# A nanobody against a polymerase beta nucleotidyltransferase domain

The surface this nanobody covers runs along a helix rich in leucine and isoleucine, through a loop and onto a short strand, with an acidic loop alongside. It belongs to a polymerase beta nucleotidyltransferase domain-containing protein from the Microgenomates group.

Target sequence: MNINIDTKKLQDICETYDISYLGLFGSYAIGQEREDSDVDLLVDFNNTKSLLEKGRVLIELQNLFNREVDLVSRKNIKPSLKPFINNQLITLYGEK

Starting nanobody: EVQLVESGGGLVQAGGSLRLSCVASGITLGGGANAWYRQPPGNERDWVATIVFDLTAYADSVKGRFTVSRDNAKNTLYLQMNSLEPEDTATYYCWDKYHKIWGQGTLVTVSS

In silico complex, binder last:
Amino acid sequence: MNINIDTKKLQDICETYDISYLGLFGSYAIGQEREDSDVDLLVDFNNTKSLLEKGRVLIELQNLFNREVDLVSRKNIKPSLKPFINNQLITLYGEK
Amino acid sequence: EVQLVESGGGLVQAGGSLRLSCVASGITLGGGANAWYRQPPGNERDWVATIVFDLTAYADSVKGRFTVSRDNAKNTLYLQMNSLEPEDTATYYCWDKYHKIWGQGTLVTVSS
């Protein structure tokens, strides 16, 4: 994994937005990322969030990772992709 | 037809400024995230800035120098680029994440 981020700021974001889990998957999780690769993140929240609140989380994470982030809720993963994502998932915050 | 058309690129000396425009047709910008990317000569396309609603994020290399904005009435995305340096030389692309559409690009060349 070739991501250098401020873990205290990551924790602050997750606490501020009531994130129960944040995990890395995709090219960054398997070490195949390119300079133009998005950071794929799996997210769970403790409560329902509005689109505006999710937009704020997205922006905060893009500033943290210094690149575009694809933020995917666990419940929105296509069933056919679940085994691949689960197999590569790297926990950044919380418990699986 | 659906397309994004960038304009405003050109040759500028270091320290100068440019404002890029990206006019959308066939779609309405702002249904999701809109972004600017750039591709330096011989390199991969790099993320520059994103706007969603009124919130913005920037690559570290451009923070404090570049400002992304959107004018919904004109269906246009903007990138104001100040304090330009030779390292900013690239083809700049407009991106609409919701519709997954790229523009054709506009070349910015910054000379010392």
């Amino acid at each position: 994994m070739n991501i250098n981020i401020d873990t205290k700021k990551l924790q602050d974001i997750c606490e501020t937005y009531d994130i129960s889990y944040l995990g890395l998957f995709g090219s960054y999780a398997i070490g195949q990322e390119r300079e133009d690769s998005d950071v794929d993140l799996l997210v769970d929240f403790n409560n329902t969030k509005s689109l505006l609140e999710k937009g704020r989380v997205l922006i905060e994470l893009q500033n943290l990772f210094n690149r575009e982030v694809d933020l995917v809720s666990r419940k929105n993963i296509k069933p056919s992709l679940k085994p691949f994502i689960n197999n590569q998932l790297i926990t950044l915050y919380g418990e699986k | 037809e659906v397309q994004l058309v960038e304009s405003g690129g050109g040759l500028v000396q270091a320290g100068g400024s440019l404002r890029l425009s990206c006019v959308a047709s066939g779609i309405t910008l702002g249904g999701g995230a809109n972004a600017w990317y750039r591709q330096p000569p011989g390199n991969e396309r790099d993320w520059v800035a994103t706007i969603v609603f009124d919130l913005t994020a920037y690559a570290d290399s451009v923070k404090g120098r570049f400002t992304v904005s959107r004018d919904n009435a004109k269906n246009t995305l903007y990138l104001q680029m100040n304090s330009l340096e030779p390292e900013d030389t690239a083809t700049y692309y407009c991106w609409d994440k919701y519709h997954k559409i790229w523009g054709q690009g506009t070349l910015v060349t910054v000379s010392s």

All structures, and the effect of every change, are computed rather than measured. Residues are numbered sequentially along each chain, not by an antibody scheme. Each design alters the baseline, meaning the best design so far.

## CDR2 and the target helix

How does a binder with L to E at position 55 and A to L at position 57 compare with the starting baseline? It is predicted to bind more weakly, with no reliable placement. Both original CDR2 residues rest on target I59, and binder L55 also covers target G55 and R56. A charge and a bulkier neighbour may fit poorly there.

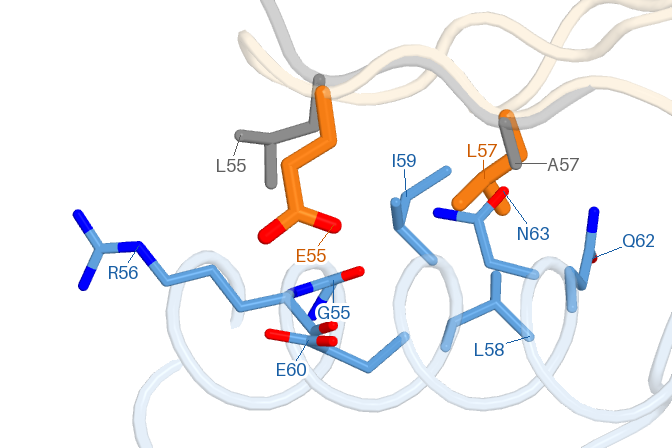
L to E at 55 and A to L at 57, overlaid on the earlier pose near target R56 and I59, with old side chains gray, new ones orange and target residues blue. Only one of the repeated predictions is pictured each time, with dashes for its possible hydrogen bonds; the text follows the consensus of the predictions, so the two can differ.

What would you expect from A to G at position 35, L to F at 55 and Y to D at 58? Probably weaker binding, and the model finds no convincing pose. Phenylalanine may crowd the helix, but the binder also loses a methyl near target E68 and gains a charge where its backbone meets target N63.

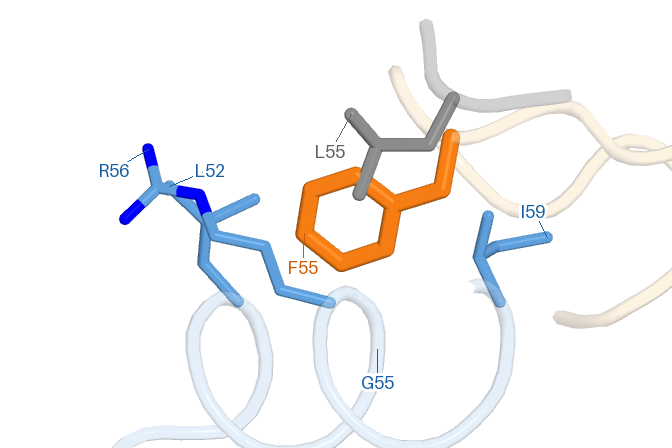
L to F at 55, overlaid on the earlier pose near target G55, R56 and I59.

In which direction do T to V at position 50 and A to R at 57 push predicted binding? Downward, leaving the pose uncertain. Valine lacks the hydroxyl with which binder T50 hydrogen-bonds to target Q62 and E68, and arginine may be too large beside target I59.

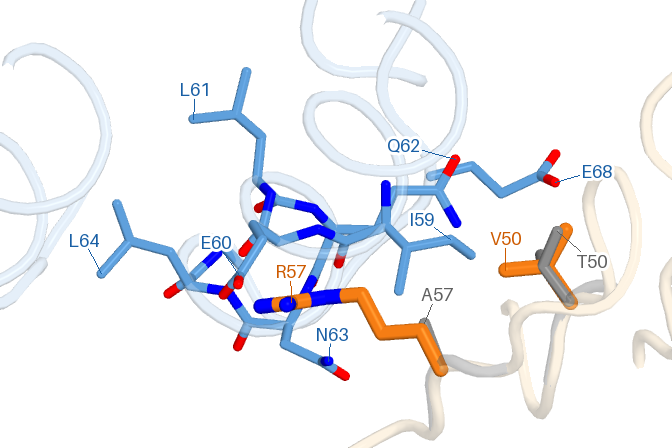
T to V at 50 and A to R at 57, overlaid on the earlier pose near target I59, Q62 and E68.

How does the design with V to T at position 52 and F to Y at 53 compare? It is predicted to bind more weakly and has no dependable pose. In the baseline, binder V52 touches target I59, and binder F53 lies against target L51 and L52. Each change brings a hydroxyl to a greasy surface, and either could be costly.

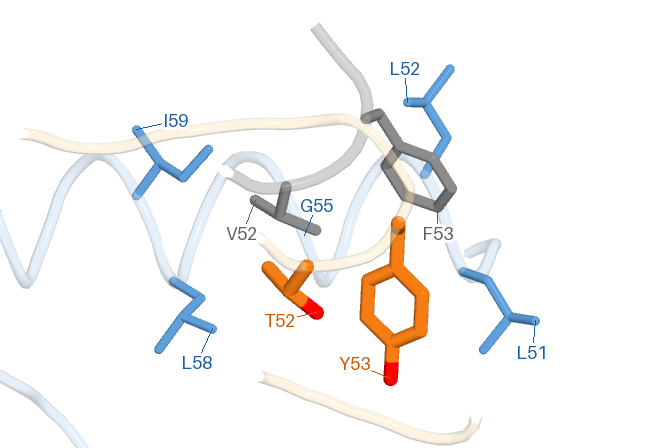
V to T at 52 and F to Y at 53, near target L51, L52 and I59.

What should F to Y at position 53, L to S at 55 and A to G at 57 do to binding? Probably strengthen it greatly, so this becomes the baseline. Binder Y53 keeps both leucine contacts, and S55 still meets target R56 and I59. Binder T50 now reaches target I59, and V52 reaches target G55. Smaller residues at 55 and 57 may let CDR2 settle against the helix, though no change is tested alone. Tyrosine's presence here hints that threonine was the previous design's problem.

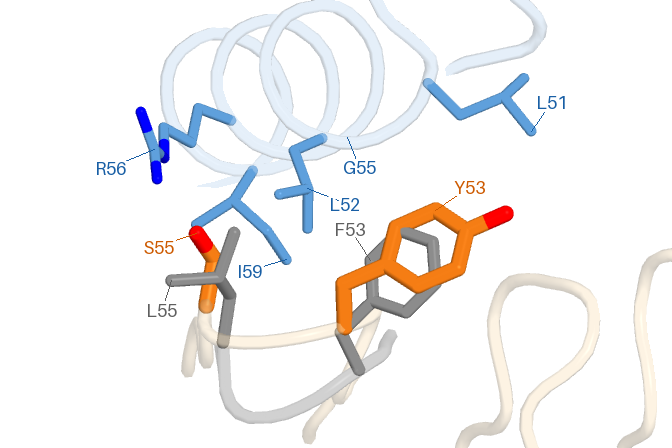
L to S at 55 and F to Y at 53, near target L51, L52, R56 and I59.

## The CDR loops across helix and strand

Which way do A to W at position 33 and D to Y at 54 move predicted binding? Sharply downward, with no trustworthy pose. Binder A33, in CDR1, only grazes target L58 and may have no room to become tryptophan. Tyrosine also gives up the salt bridge between binder D54 and target R56.

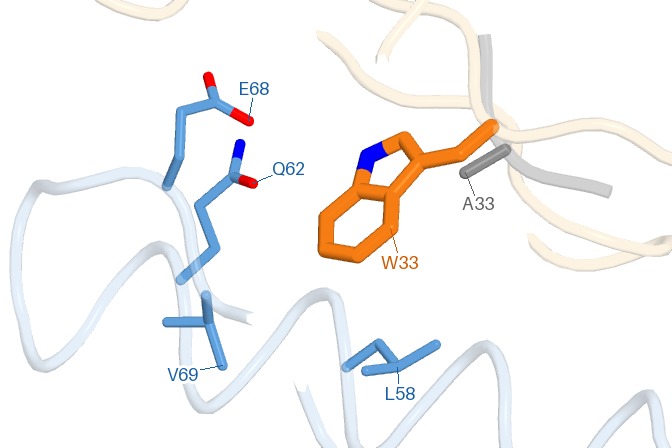
A to W at 33, near target L58, Q62, E68 and V69.

How does the design with Y to E at position 53 and K to R at 97 fare? It is predicted to bind far more weakly and cannot be placed reliably. Glutamate is a poor partner for the target's leucines. Binder K97, in CDR3, pairs with target E68 and hydrogen-bonds to the V69 backbone; arginine keeps the charge but may not match that geometry.

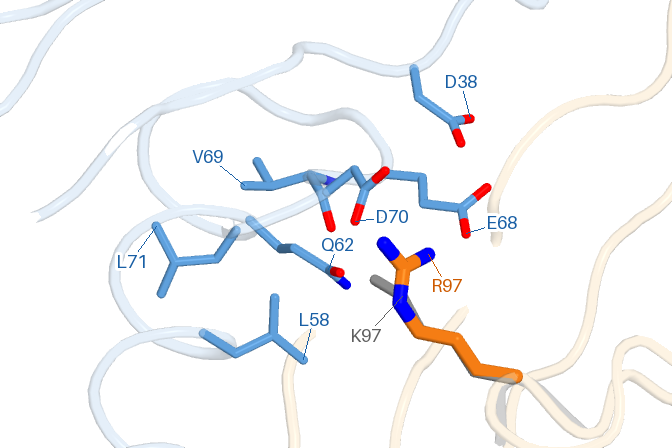
K to R at 97, overlaid on the earlier pose near target E68, V69 and D70.

What would you expect of T to N at position 50 and Y to D at 53? Probably much weaker binding, with the pose unresolved. Binder T50 both touches target I59 and hydrogen-bonds to Q62, a double role that asparagine may fill badly. Aspartate again replaces the ring on target L51 and L52 with a charge.

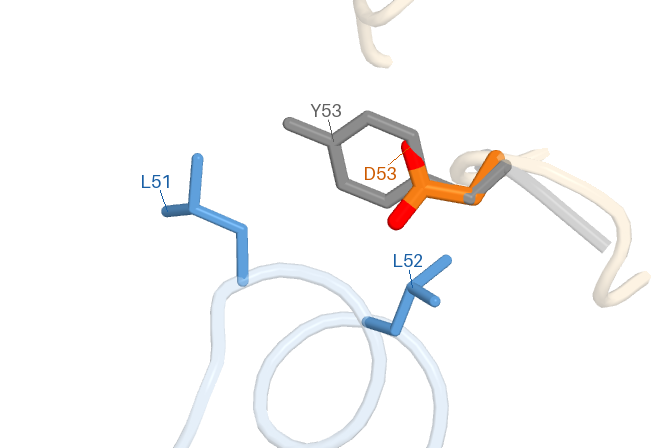
Y to D at 53, overlaid on the earlier pose near target L51 and L52.

Where do V to F at position 52 and Y to G at 53 send predicted binding? Far downward, and no convincing pose emerges. Binder V52 fits against target G55 and I59, where a ring may be too big, while glycine leaves no side chain to cover target L51 and L52.

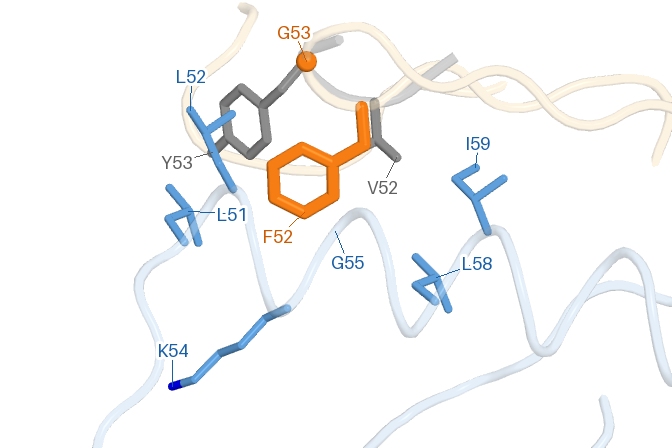
V to F at 52 and Y to G at 53, near target L51, L52, G55 and I59.

## Position 58 and the acidic patch

How does the design with A to N at position 35 and Y to F at 58 compare? It is predicted to bind more tightly and becomes the baseline. Binder N35, in CDR1, brushes target E68, and position 58 keeps its backbone hydrogen bond to target N63. Binder K97 gains a salt bridge to target D38 and closer contact with E68, so the benefit may be indirect.

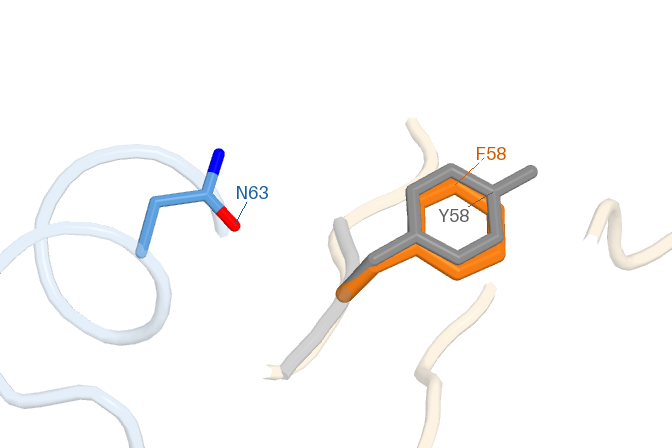
Y to F at 58, near target N63.

What are F to R at position 58 and Y to L at 98 likely to do to binding? Probably strengthen it, and both carry forward. The contacts do not explain why. The backbone bond to target N63 persists, binder position 98 has no consistent contact before or after, and binder K97 loses its bridge to target D38.

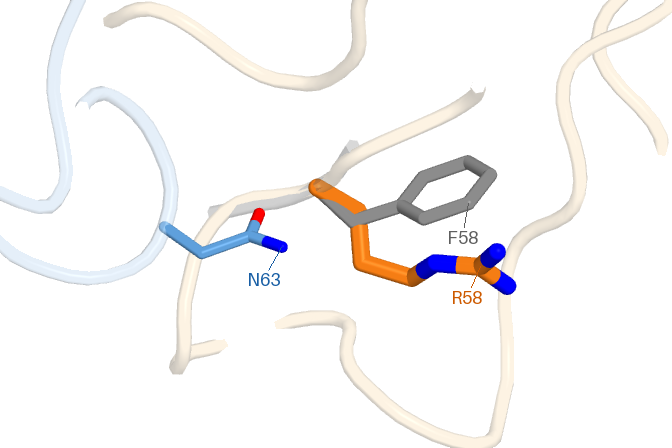
F to R at 58, near target N63.

In which direction do N to S at position 35 and W to R at 95 push predicted binding? Upward, giving a new baseline. Binder S35 now hydrogen-bonds to target E68. In CDR3, R95 replaces tryptophan's hydrogen bond to E68 with salt bridges to target D38 and E68, while framework R45 pairs with target D36. Positive charge and a small hydrogen-bond donor plausibly suit this cluster of carboxylates.

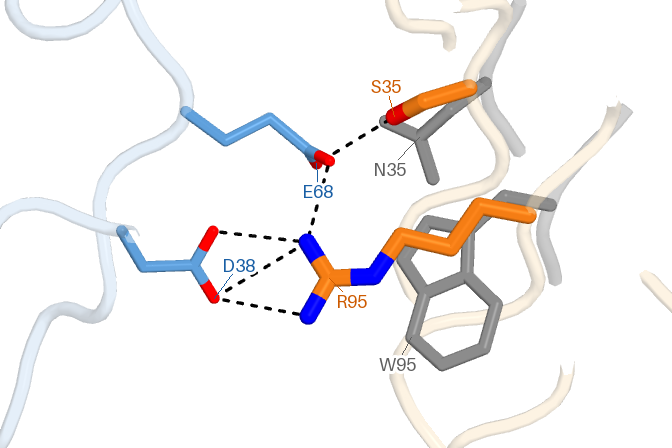
W to R at 95 and N to S at 35, near target D38 and E68.

How does the design with R to H at position 58 and K to Y at 97 compare? It is predicted to bind far more weakly, without a settled pose. Binder position 58 holds target N63 through its backbone, so the likelier cause is losing K97, which bridges target E68 and D70 and bonds to the V69 backbone.

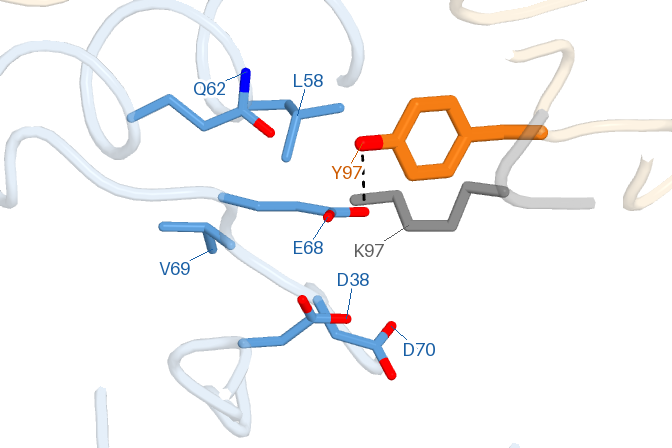
K to Y at 97, overlaid on the earlier pose near target E68, V69 and D70.

## The CDR2 turn and its partners in CDR1 and CDR3

What would you expect from Y to L at position 53 and S to G at 55? Probably much weaker binding. Binder L53 still touches target L51 and L52, but G55 loses target R56 and only skims I59, and binder V52 loses target L58. The smaller pair may cover the helix too thinly.

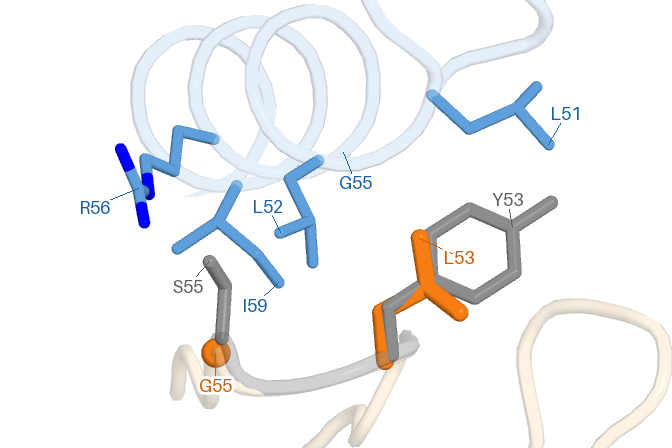
Y to L at 53 and S to G at 55, near target L51, L52, R56 and I59.

Which way do S to I at position 35 and S to T at 55 move predicted binding? Steeply downward. Binder T55 keeps serine's contacts, but I35 presses on target E68 without a hydrogen bond. Binder R45 and R95 lose their bridges to target D36 and D38, respectively, and V52 loses target L58. Isoleucine may disturb the polar network, though threonine could contribute.

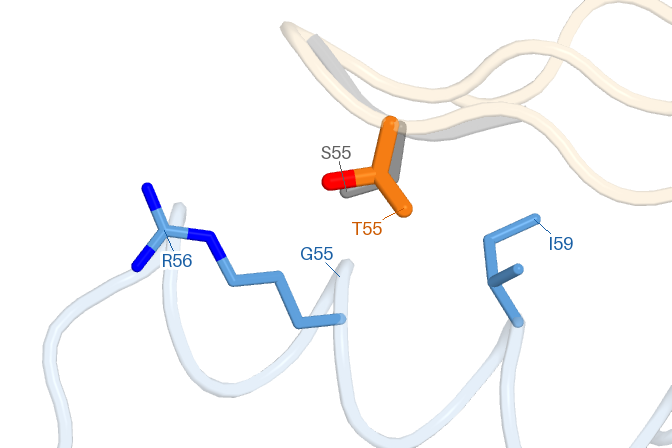
S to T at 55, near target G55, R56 and I59.

How does the design with D to Q at position 54 and K to H at 97 compare? It is predicted to bind far more weakly, with no secure placement. Neutral glutamine and mostly neutral histidine are unlikely to replace the salt bridges from binder D54 to target R56 and from K97 to target E68 and D70.

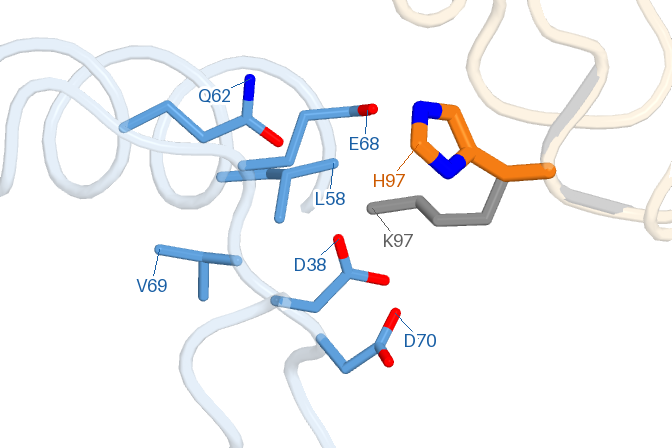
K to H at 97, overlaid on the earlier pose near target E68, V69 and D70.

## What this target wants from a binder

The best design is the baseline that introduced S35 and R95, and it also carries Y53, S55, G57, R58 and L98. Its interface is modelled with confidence, and its predicted binding far exceeds that of the start.

Best design: EVQLVESGGGLVQAGGSLRLSCVASGITLGGGANSWYRQPPGNERDWVATIVYDSTGRADSVKGRFTVSRDNAKNTLYLQMNSLEPEDTATYYCRDKLHKIWGQGTLVTVSS

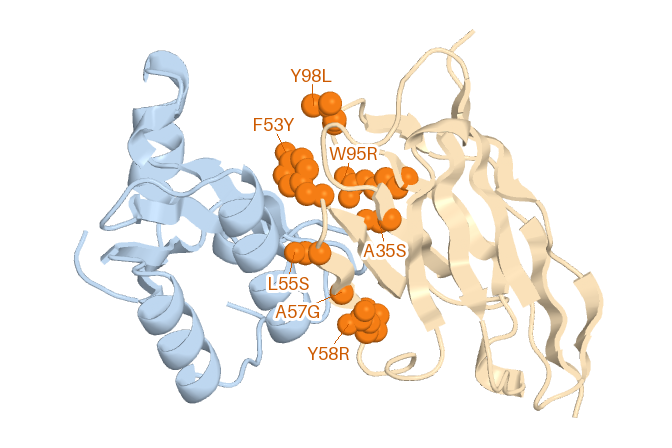
The final complex, with the target pale blue, the binder pale orange and side chains that differ from the start as orange spheres.

Along the target helix, the predictions favor a close-fitting CDR2: threonine at 50, valine at 52, an aromatic ring at 53 over target L51 and L52, aspartate at 54 opposite target R56, and small residues at 55 and 57, here serine and glycine. Binder positions 58 and 60 bond through their backbones, while the untested framework residues Y37 and W47 rest on target E68 and the preceding loop, respectively.

Around target D38, E68 and D70, they favor binder R95 and K97, with serine at 35 donating a hydrogen bond. Since changes always come in groups, the warnings are inferences: avoid bulk at binder positions 33, 52, 55 and 57, an acid or loss of the ring at 53, a greasy side chain at 35, and replacing D54 or K97.